# A nanobody against a formamidopyrimidine-DNA glycosylase domain

The target was a formamidopyrimidine-DNA glycosylase catalytic domain-containing protein from a Chloroflexota bacterium.

Target sequence: MPELPEVENTRRNLIRAGLTGSTISSANITWANTVKKPSASKLADSIKGRTIQSIERRGKFLILPLSGNGPANFIVHLGMTGRLIVQPKSQMSDPMMRHFFSLDDGRELRFLDSRKFGKLWLVDSTSEALPFMSPEPFDDDFTVETLAESFSNKRAPVKACY

Starting nanobody, numbered sequentially along the chain: QVQLVESGGGLVQAGGSLRLSCAASGITSRLYKMAWYRQDPGKQRALVARIISSGSTAYDDSVKGRFTISRDNAKNTVHLQMNSLKPEDTAVYYCNAFDLELVEQYWGQGTQVTVSS

Predicted structure:
Amino acid sequence: MPELPEVENTRRNLIRAGLTGSTISSANITWANTVKKPSASKLADSIKGRTIQSIERRGKFLILPLSGNGPANFIVHLGMTGRLIVQPKSQMSDPMMRHFFSLDDGRELRFLDSRKFGKLWLVDSTSEALPFMSPEPFDDDFTVETLAESFSNKRAPVKACY
Amino acid sequence: QVQLVESGGGLVQAGGSLRLSCAASGITSRLYKMAWYRQDPGKQRALVARIISSGSTAYDDSVKGRFTISRDNAKNTVHLQMNSLKPEDTAVYYCNAFDLELVEQYWGQGTQVTVSS
């Protein structure tokens, strides 16, 4: 299971790979249940043409603020076996690759996840993905947080990466 | 030993303009992406604008329409024209370049931009 230092290392590796400032040209999601909000098809449609502004972390969540129209934040939780890496399209894909996002530089952002416990969000507020949004089947607190999102719903500000 | 050297920062009144320039030297291959980042105290550097080798640009939404990034591929220089400056534009601005073939990033030492009200 990715621990907090492993998630921070992932963030740093993505920055080192030059992911900041890359524009996502397409998305391929092979396991729809990975996407918690909005849906796999809506995420794939909404993320196209958007530029990754920074690569941030809160706890075990990776937060990628996006430019342009649509929900402000692409959020990734690696789950138990998830790995998020940048590779050339020409590099042979790992059999455990569940999702990939084509970049404007000819590389792919690849999500490898043998157990399929990873989670993806494309949402306006990070509160839609953070721990108090963690689903319990009958969690009224989750419902209240979702309804109150309008008070915390904002674009991620311009932030440093490194 | 790639070096990025920024210039053009300083103090300016709100509504004013500045032009940041960055020259890259020691380049042995082509720089795919050149960019300007800003850093606020206690925060990570954030992308302000970037331009790739084709000339395609991308901007943070807060600066779109006010800032213009441009580059000269032959000279390996990048510029940021900053118009209609606001106090919230106050930050240290860093030049950045990314070599796609080598998968390497280069950073300048930063230049202070201060916008007074």

Every structure and binding outcome you will meet here was computed, not measured.

## CDR1 and CDR2 beside the target's loops

We begin in the nanobody's CDR2 with p.Ile52Leu, which was disfavored by the calculation. Both isoleucine and leucine only grazed the target's Asp104. Farther away, the binder's Val103 lost its contact with target Ala17, so moving a side-chain branch may have shifted how the nanobody sat. The starting design remained the running best.

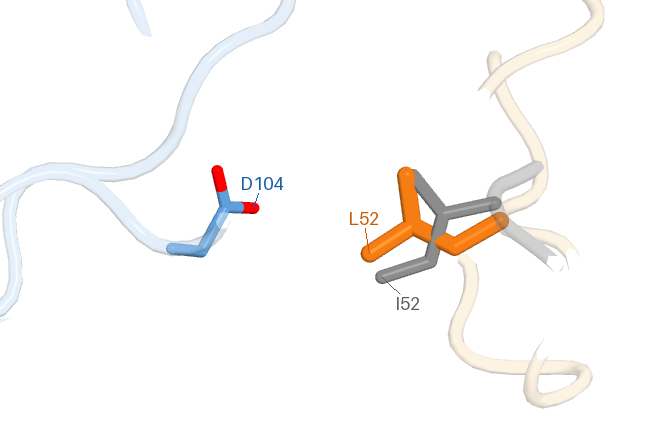
The p.Ile52Leu edit beside target Asp104, with the old side chain in gray, the new one in orange and target residues in blue, as in all the close-ups. The close-ups each come from a single predicted structure, whose polar contacts are dashed; the discussion ignores those that don't recur across predictions.

In CDR1, p.Lys33Arg was predicted to improve binding. Lysine had hydrogen-bonded to the backbone of target Gly18 and Thr20. Arginine kept those bonds and also lay against Gly21, plausibly because its broad, flat tip suits a spot with no side chain in the way. Meanwhile, binder Tyr32 gained a hydrogen bond to the side chain of target Asp104, and binder Arg50 lost its salt bridge to that aspartate. This mutant became the running best.

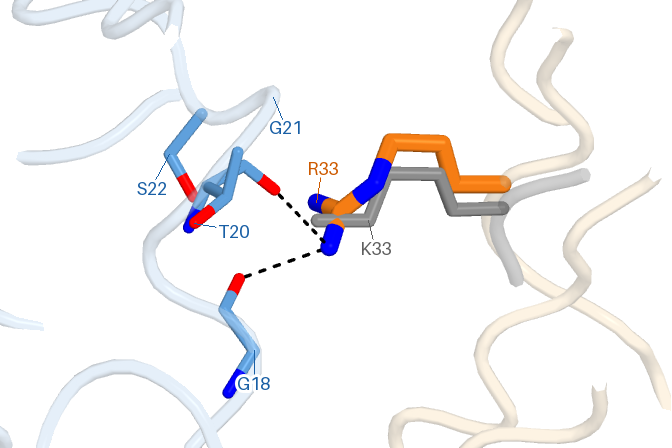
The p.Lys33Arg edit with target Gly18, Thr20, Gly21 and Ser22.

The next mutant paired p.Ile52Leu with p.Glu101Ala in CDR3, and the calculation favored it. Leu52 again just brushed target Asp104, and position 101 made no lasting contact as either glutamate or alanine, so the contacts did not explain the gain. It is tempting to credit the alanine, but leucine had been tried alone only before Arg33 arrived. Both edits were carried forward.

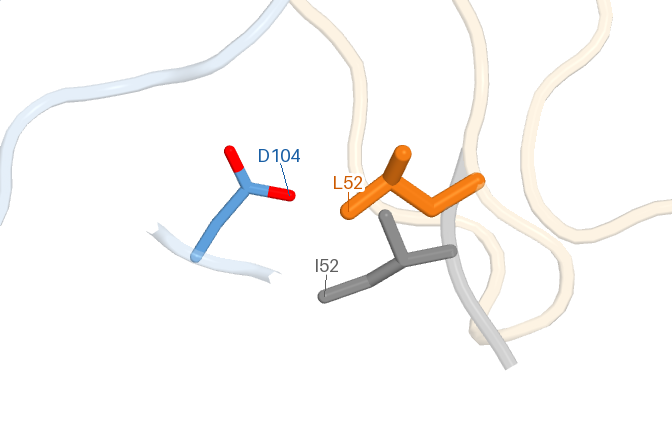
The p.Ile52Leu edit near target Asp104.

On that background, the reversal p.Arg33Lys was predicted to impair binding greatly. Lysine held on to the backbone of target Gly18 and Thr20 but gave up Gly21. Binder Tyr32 lost its bond to the Asp104 side chain, and the Arg50 salt bridge came back. Notice that the design with the salt bridge had lost in both comparisons. The contacts that came with Arg33 seemed to be worth more, and arginine stayed.

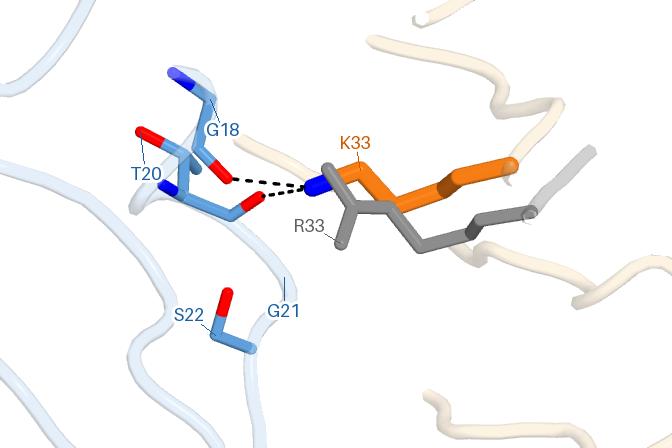
The p.Arg33Lys edit with target Gly18, Thr20, Gly21 and Ser22.

Then came p.Tyr32Val in CDR1 with p.Leu100Phe in CDR3, a pair strongly disfavored by the calculation. Tyr32 had hydrogen-bonded to both the backbone and side chain of target Asp104 and rested on Asp105, while Leu100 had leaned on Asp105 and Arg107. The mutant could not be placed reliably on the target. Valine lacks tyrosine's reach and hydroxyl, and phenylalanine is bulkier than leucine, so either edit could have upset the grip on this acidic loop.

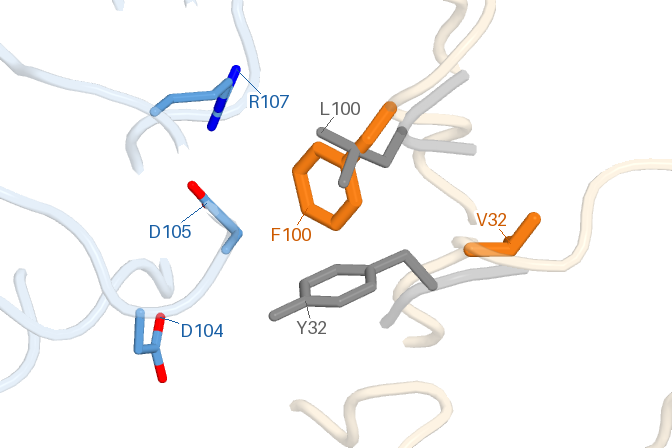
The p.Leu100Phe and p.Tyr32Val edits with target Asp104, Asp105 and Arg107.

Back in CDR2, p.Ser53Ile left predicted binding about the same. Neither the small polar serine nor the larger isoleucine made steady contact, so the added hydrophobic surface apparently had nothing to meet. The running best kept serine.

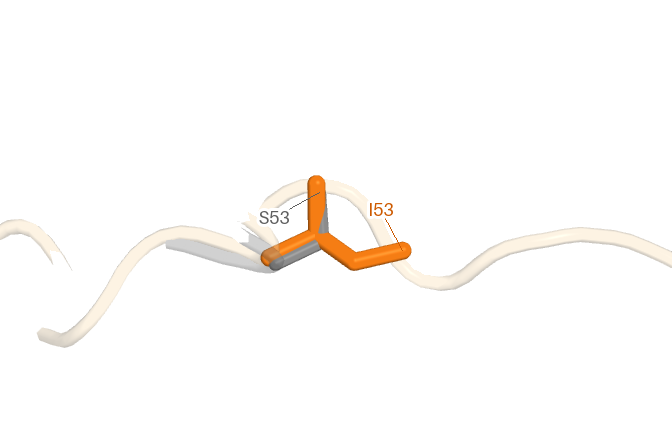
The p.Ser53Ile edit, with no target residue near enough to draw.

## Around the target's Gly21 strand

Together, p.Arg33Gln and p.Arg50Gln were predicted to impair binding severely. Arg33 had engaged target Gly18, Thr20 and Gly21, and Arg50 in CDR2 had hydrogen-bonded to the Gly21 backbone and to Thr23. With the glutamines, no dependable binding arrangement emerged. Glutamine can donate hydrogen bonds too, but it is shorter and uncharged, and may have fallen short at either site. Both arginines were retained.

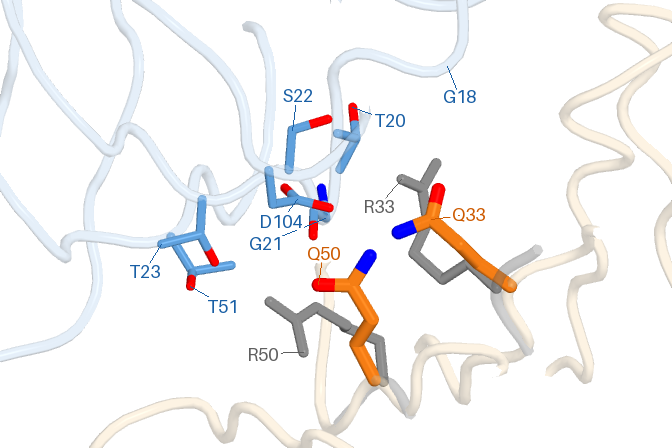
The p.Arg50Gln and p.Arg33Gln edits, laid onto the earlier design's pose, with target residues including Gly18, Thr20, Gly21 and Thr23.

A mutant combining p.Arg50Phe, p.Leu52Ile, p.Phe98Leu and p.Gln105Asn was heavily disfavored by the calculation. Its position on the target was uncertain, so we can reason only from what was replaced. Phenylalanine could not supply Arg50's hydrogen bonds. In CDR3, Phe98 had covered target Ala17, Gly18 and Arg107, and leucine offered less surface. Gln105 had bonded to the backbone of target Ile15, a longer stretch for asparagine. Position 52 had hardly touched the target. No single edit could be blamed, and none was kept.

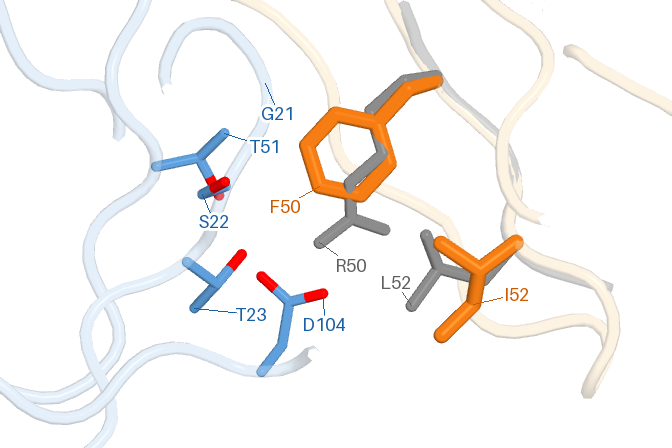
The p.Arg50Phe and p.Leu52Ile edits, laid onto the earlier design's pose, with target Gly21, Ser22, Thr23, Thr51 and Asp104.

## CDR positions outside the contact surface

With p.Met34Leu in CDR1, predicted binding was essentially unchanged. One hydrophobic side chain replaced another, and neither engaged the target steadily. The running best stayed as it was.

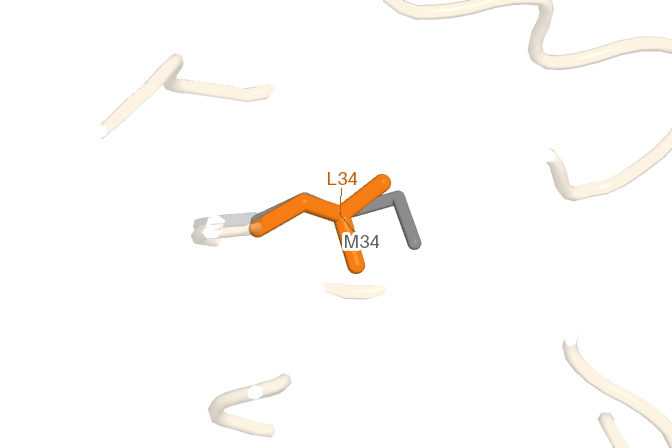
The p.Met34Leu edit, with no target residue close enough to show.

That edit returned alongside p.Arg30Ser, p.Ser56Asp and p.Glu104Ala, and the calculation favored the combination. These binder positions, spread over all three CDRs, had no stable target contact before or after. The edits removed a positive charge from CDR1, added a negative one to CDR2 and removed a negative one from CDR3. Longer-range electrostatics or loop shape might have mattered, but the contacts offered no explanation. All four edits entered the running best.

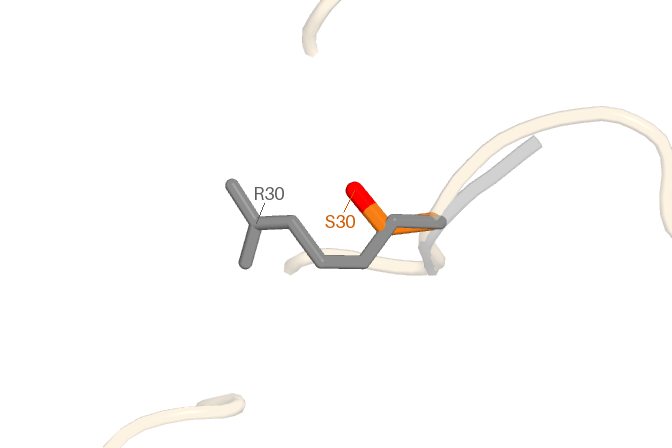
The p.Arg30Ser edit, with no target residue within drawing range.

## CDR3 at the target's helix and Arg107

The calculation came down hard against the mutant carrying p.Tyr32Lys, p.Arg50Ser, p.Val103Thr and p.Gln105Trp. It yielded no trustworthy model of the complex. Lysine removed the ring that had sat on target Asp105, and serine was probably too short to bridge Gly21 and Thr23. At the target's helix, threonine put a hydroxyl where Val103 had touched the nonpolar Ala17, and tryptophan put a large ring where Gln105 had bonded to Ile15. Any of these could have contributed, and all were dropped.

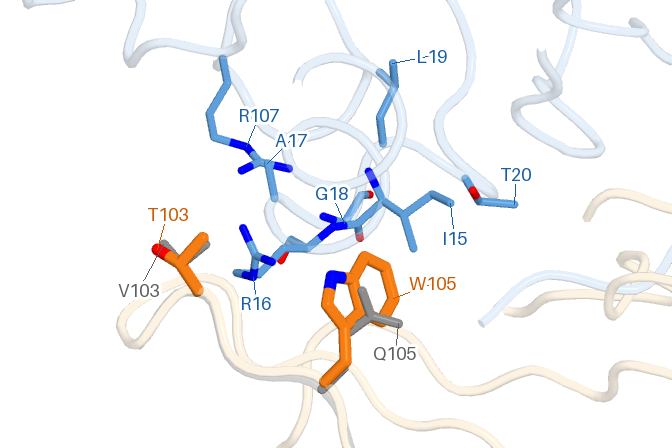
The p.Gln105Trp and p.Val103Thr edits, laid onto the earlier design's pose, with target residues including Ile15, Arg16 and Ala17.

Likewise, p.Arg33Tyr, p.Arg50Pro, p.Tyr59Arg and p.Phe98Asp were together predicted to impair binding sharply. Both arginines facing the Gly21 strand were gone, and so was the Phe98 ring over target Ala17, Gly18 and Arg107. Tyr59, in CDR2, had only skimmed target Gln53 and Ser67. You might hope that aspartate would pair with Arg107, but the mutant settled into no credible position, so that idea could not be judged. The running best stood.

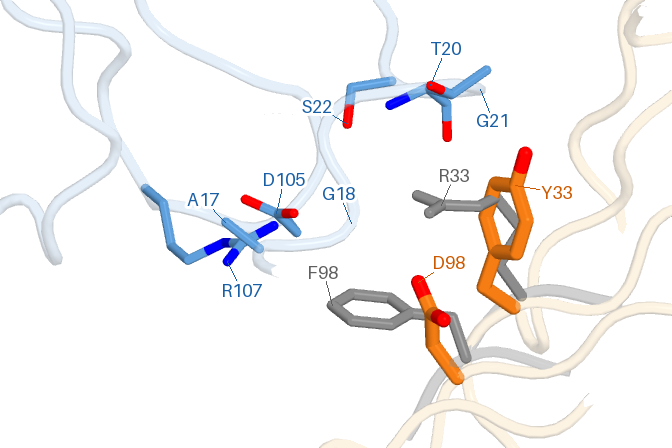
The p.Arg33Tyr and p.Phe98Asp edits, laid onto the earlier design's pose, with target residues including Ala17, Gly18, Thr20, Gly21 and Arg107.

Within CDR3, p.Leu100Glu with p.Gln105Phe was strongly disfavored by the calculation. Leu100 had lain against target Asp105 and Arg107, where a glutamate could be repelled by one even if drawn to the other. Phenylalanine's side chain could not reproduce Gln105's hydrogen bond to the Ile15 backbone. These remain inferences, since the complex could not be modelled with confidence. Neither edit was kept.

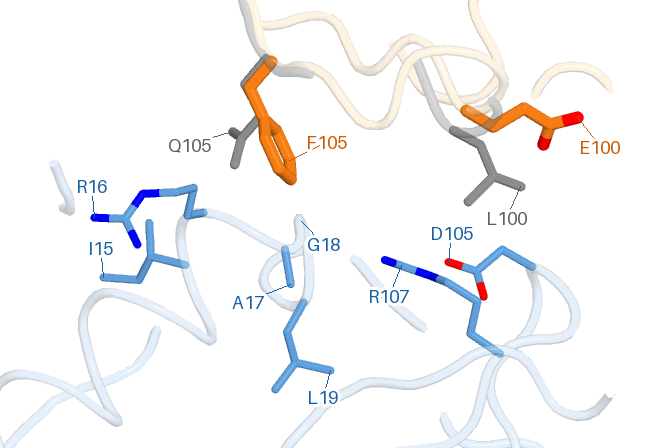
The p.Gln105Phe and p.Leu100Glu edits, laid onto the earlier design's pose, with target residues including Ile15, Asp105 and Arg107.

## The contacts at target Thr51 and Asp105

On its own, p.Ala58Ile in CDR2 was predicted to impair binding greatly. Alanine's methyl group had sat against target Thr51, on a strand, and with isoleucine there was no reliable placement at all. The likely reading is that the surfaces met too closely here for a larger, branched side chain. Alanine stayed.

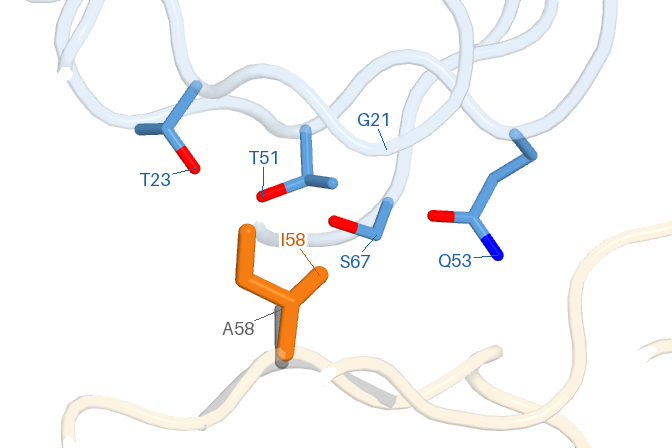
The p.Ala58Ile edit, laid onto the earlier design's pose, with target Gly21, Thr23, Thr51, Gln53 and Ser67.

In CDR3, p.Leu100Tyr was disfavored by the calculation. Tyrosine still touched target Asp105 and Arg107, as leucine had, but look at the neighbours. Binder Tyr32 lost its hydrogen bonds to Asp104 and its contact with Asp105, and binder Arg33 came close to the like-charged target Arg107. The Arg50 salt bridge to Asp104 reappeared, again in a design that lost. The larger ring seemed to preserve its own contacts at the expense of others, and leucine was retained.

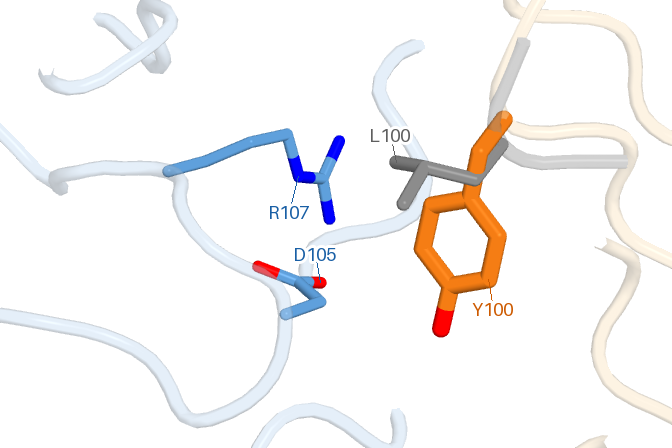
The p.Leu100Tyr edit with target Asp105 and Arg107.

The CDR2 pair p.Arg50Thr and p.Ala58Gly was predicted to impair binding severely. Threonine lacked the length with which Arg50 had reached target Gly21 and Thr23, and glycine removed the methyl that had met Thr51. How this mutant would sit was left unresolved, as was each edit's share of the loss. The running best did not change.

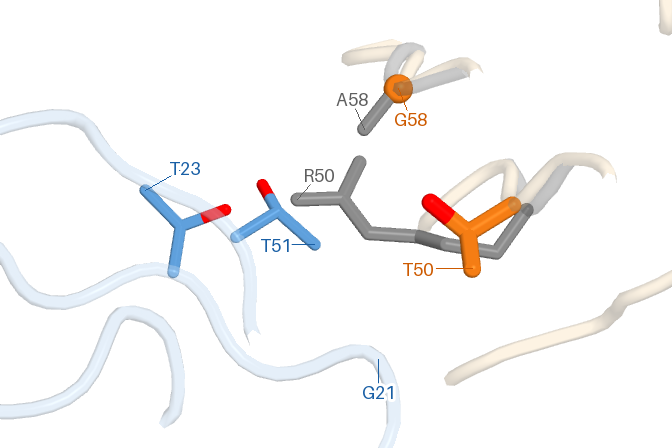
The p.Arg50Thr and p.Ala58Gly edits, laid onto the earlier design's pose, with target Gly21, Thr23 and Thr51.

## The whole interface

The best design overall carried p.Arg30Ser, p.Lys33Arg, p.Met34Leu, p.Ile52Leu, p.Ser56Asp, p.Glu101Ala and p.Glu104Ala. The calculation favored it over the start by a wide margin and modelled its interface with confidence.

Final nanobody: QVQLVESGGGLVQAGGSLRLSCAASGITSSLYRLAWYRQDPGKQRALVARILSSGDTAYDDSVKGRFTISRDNAKNTVHLQMNSLKPEDTAVYYCNAFDLALVAQYWGQGTQVTVSS

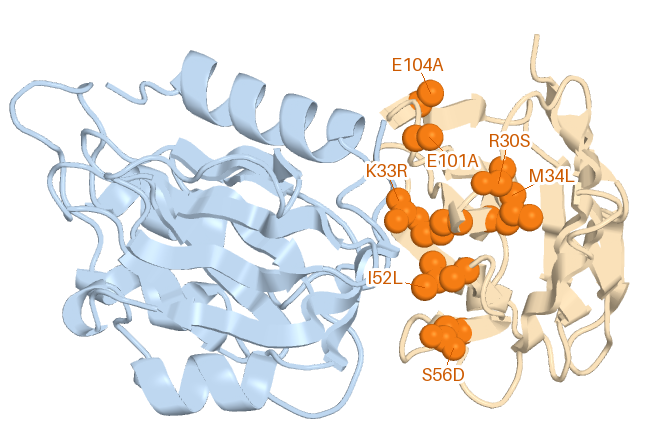
The whole final complex, with the target in pale blue, the binder in pale orange and side chains that differ from the start as orange spheres.

So what did this target want? The predictions favored long hydrogen-bond donors along target Gly18 to Thr23. Arginine beat lysine at binder position 33, and every mutant lacking Arg50 fared much worse, though always with other edits. At the target's Asp104 and Asp105 loop, they favored Tyr32 beside a modestly sized, nonpolar Leu100. Against Thr51, they favored the small Ala58.

The favored design also had aromatic Phe98 over target Ala17, Gly18 and Arg107, nonpolar Val103 on Ala17, and Gln105 bonded to the Ile15 backbone, though none was tested alone. Its framework contributed untested contacts too: Tyr37 with target Thr20, Gln44 with Arg11, Leu47 and Asp60 with Gln53, and Asp61 with Ser67 and Gly68.

The predictions argued against adding bulk at binder positions 58 and 100, replacing several contact residues at once, or prizing the Arg50 salt bridge above Tyr32's hydrogen bonds. They favored keeping that contact surface intact, with Arg33 in place, and making further changes in the loop positions around it.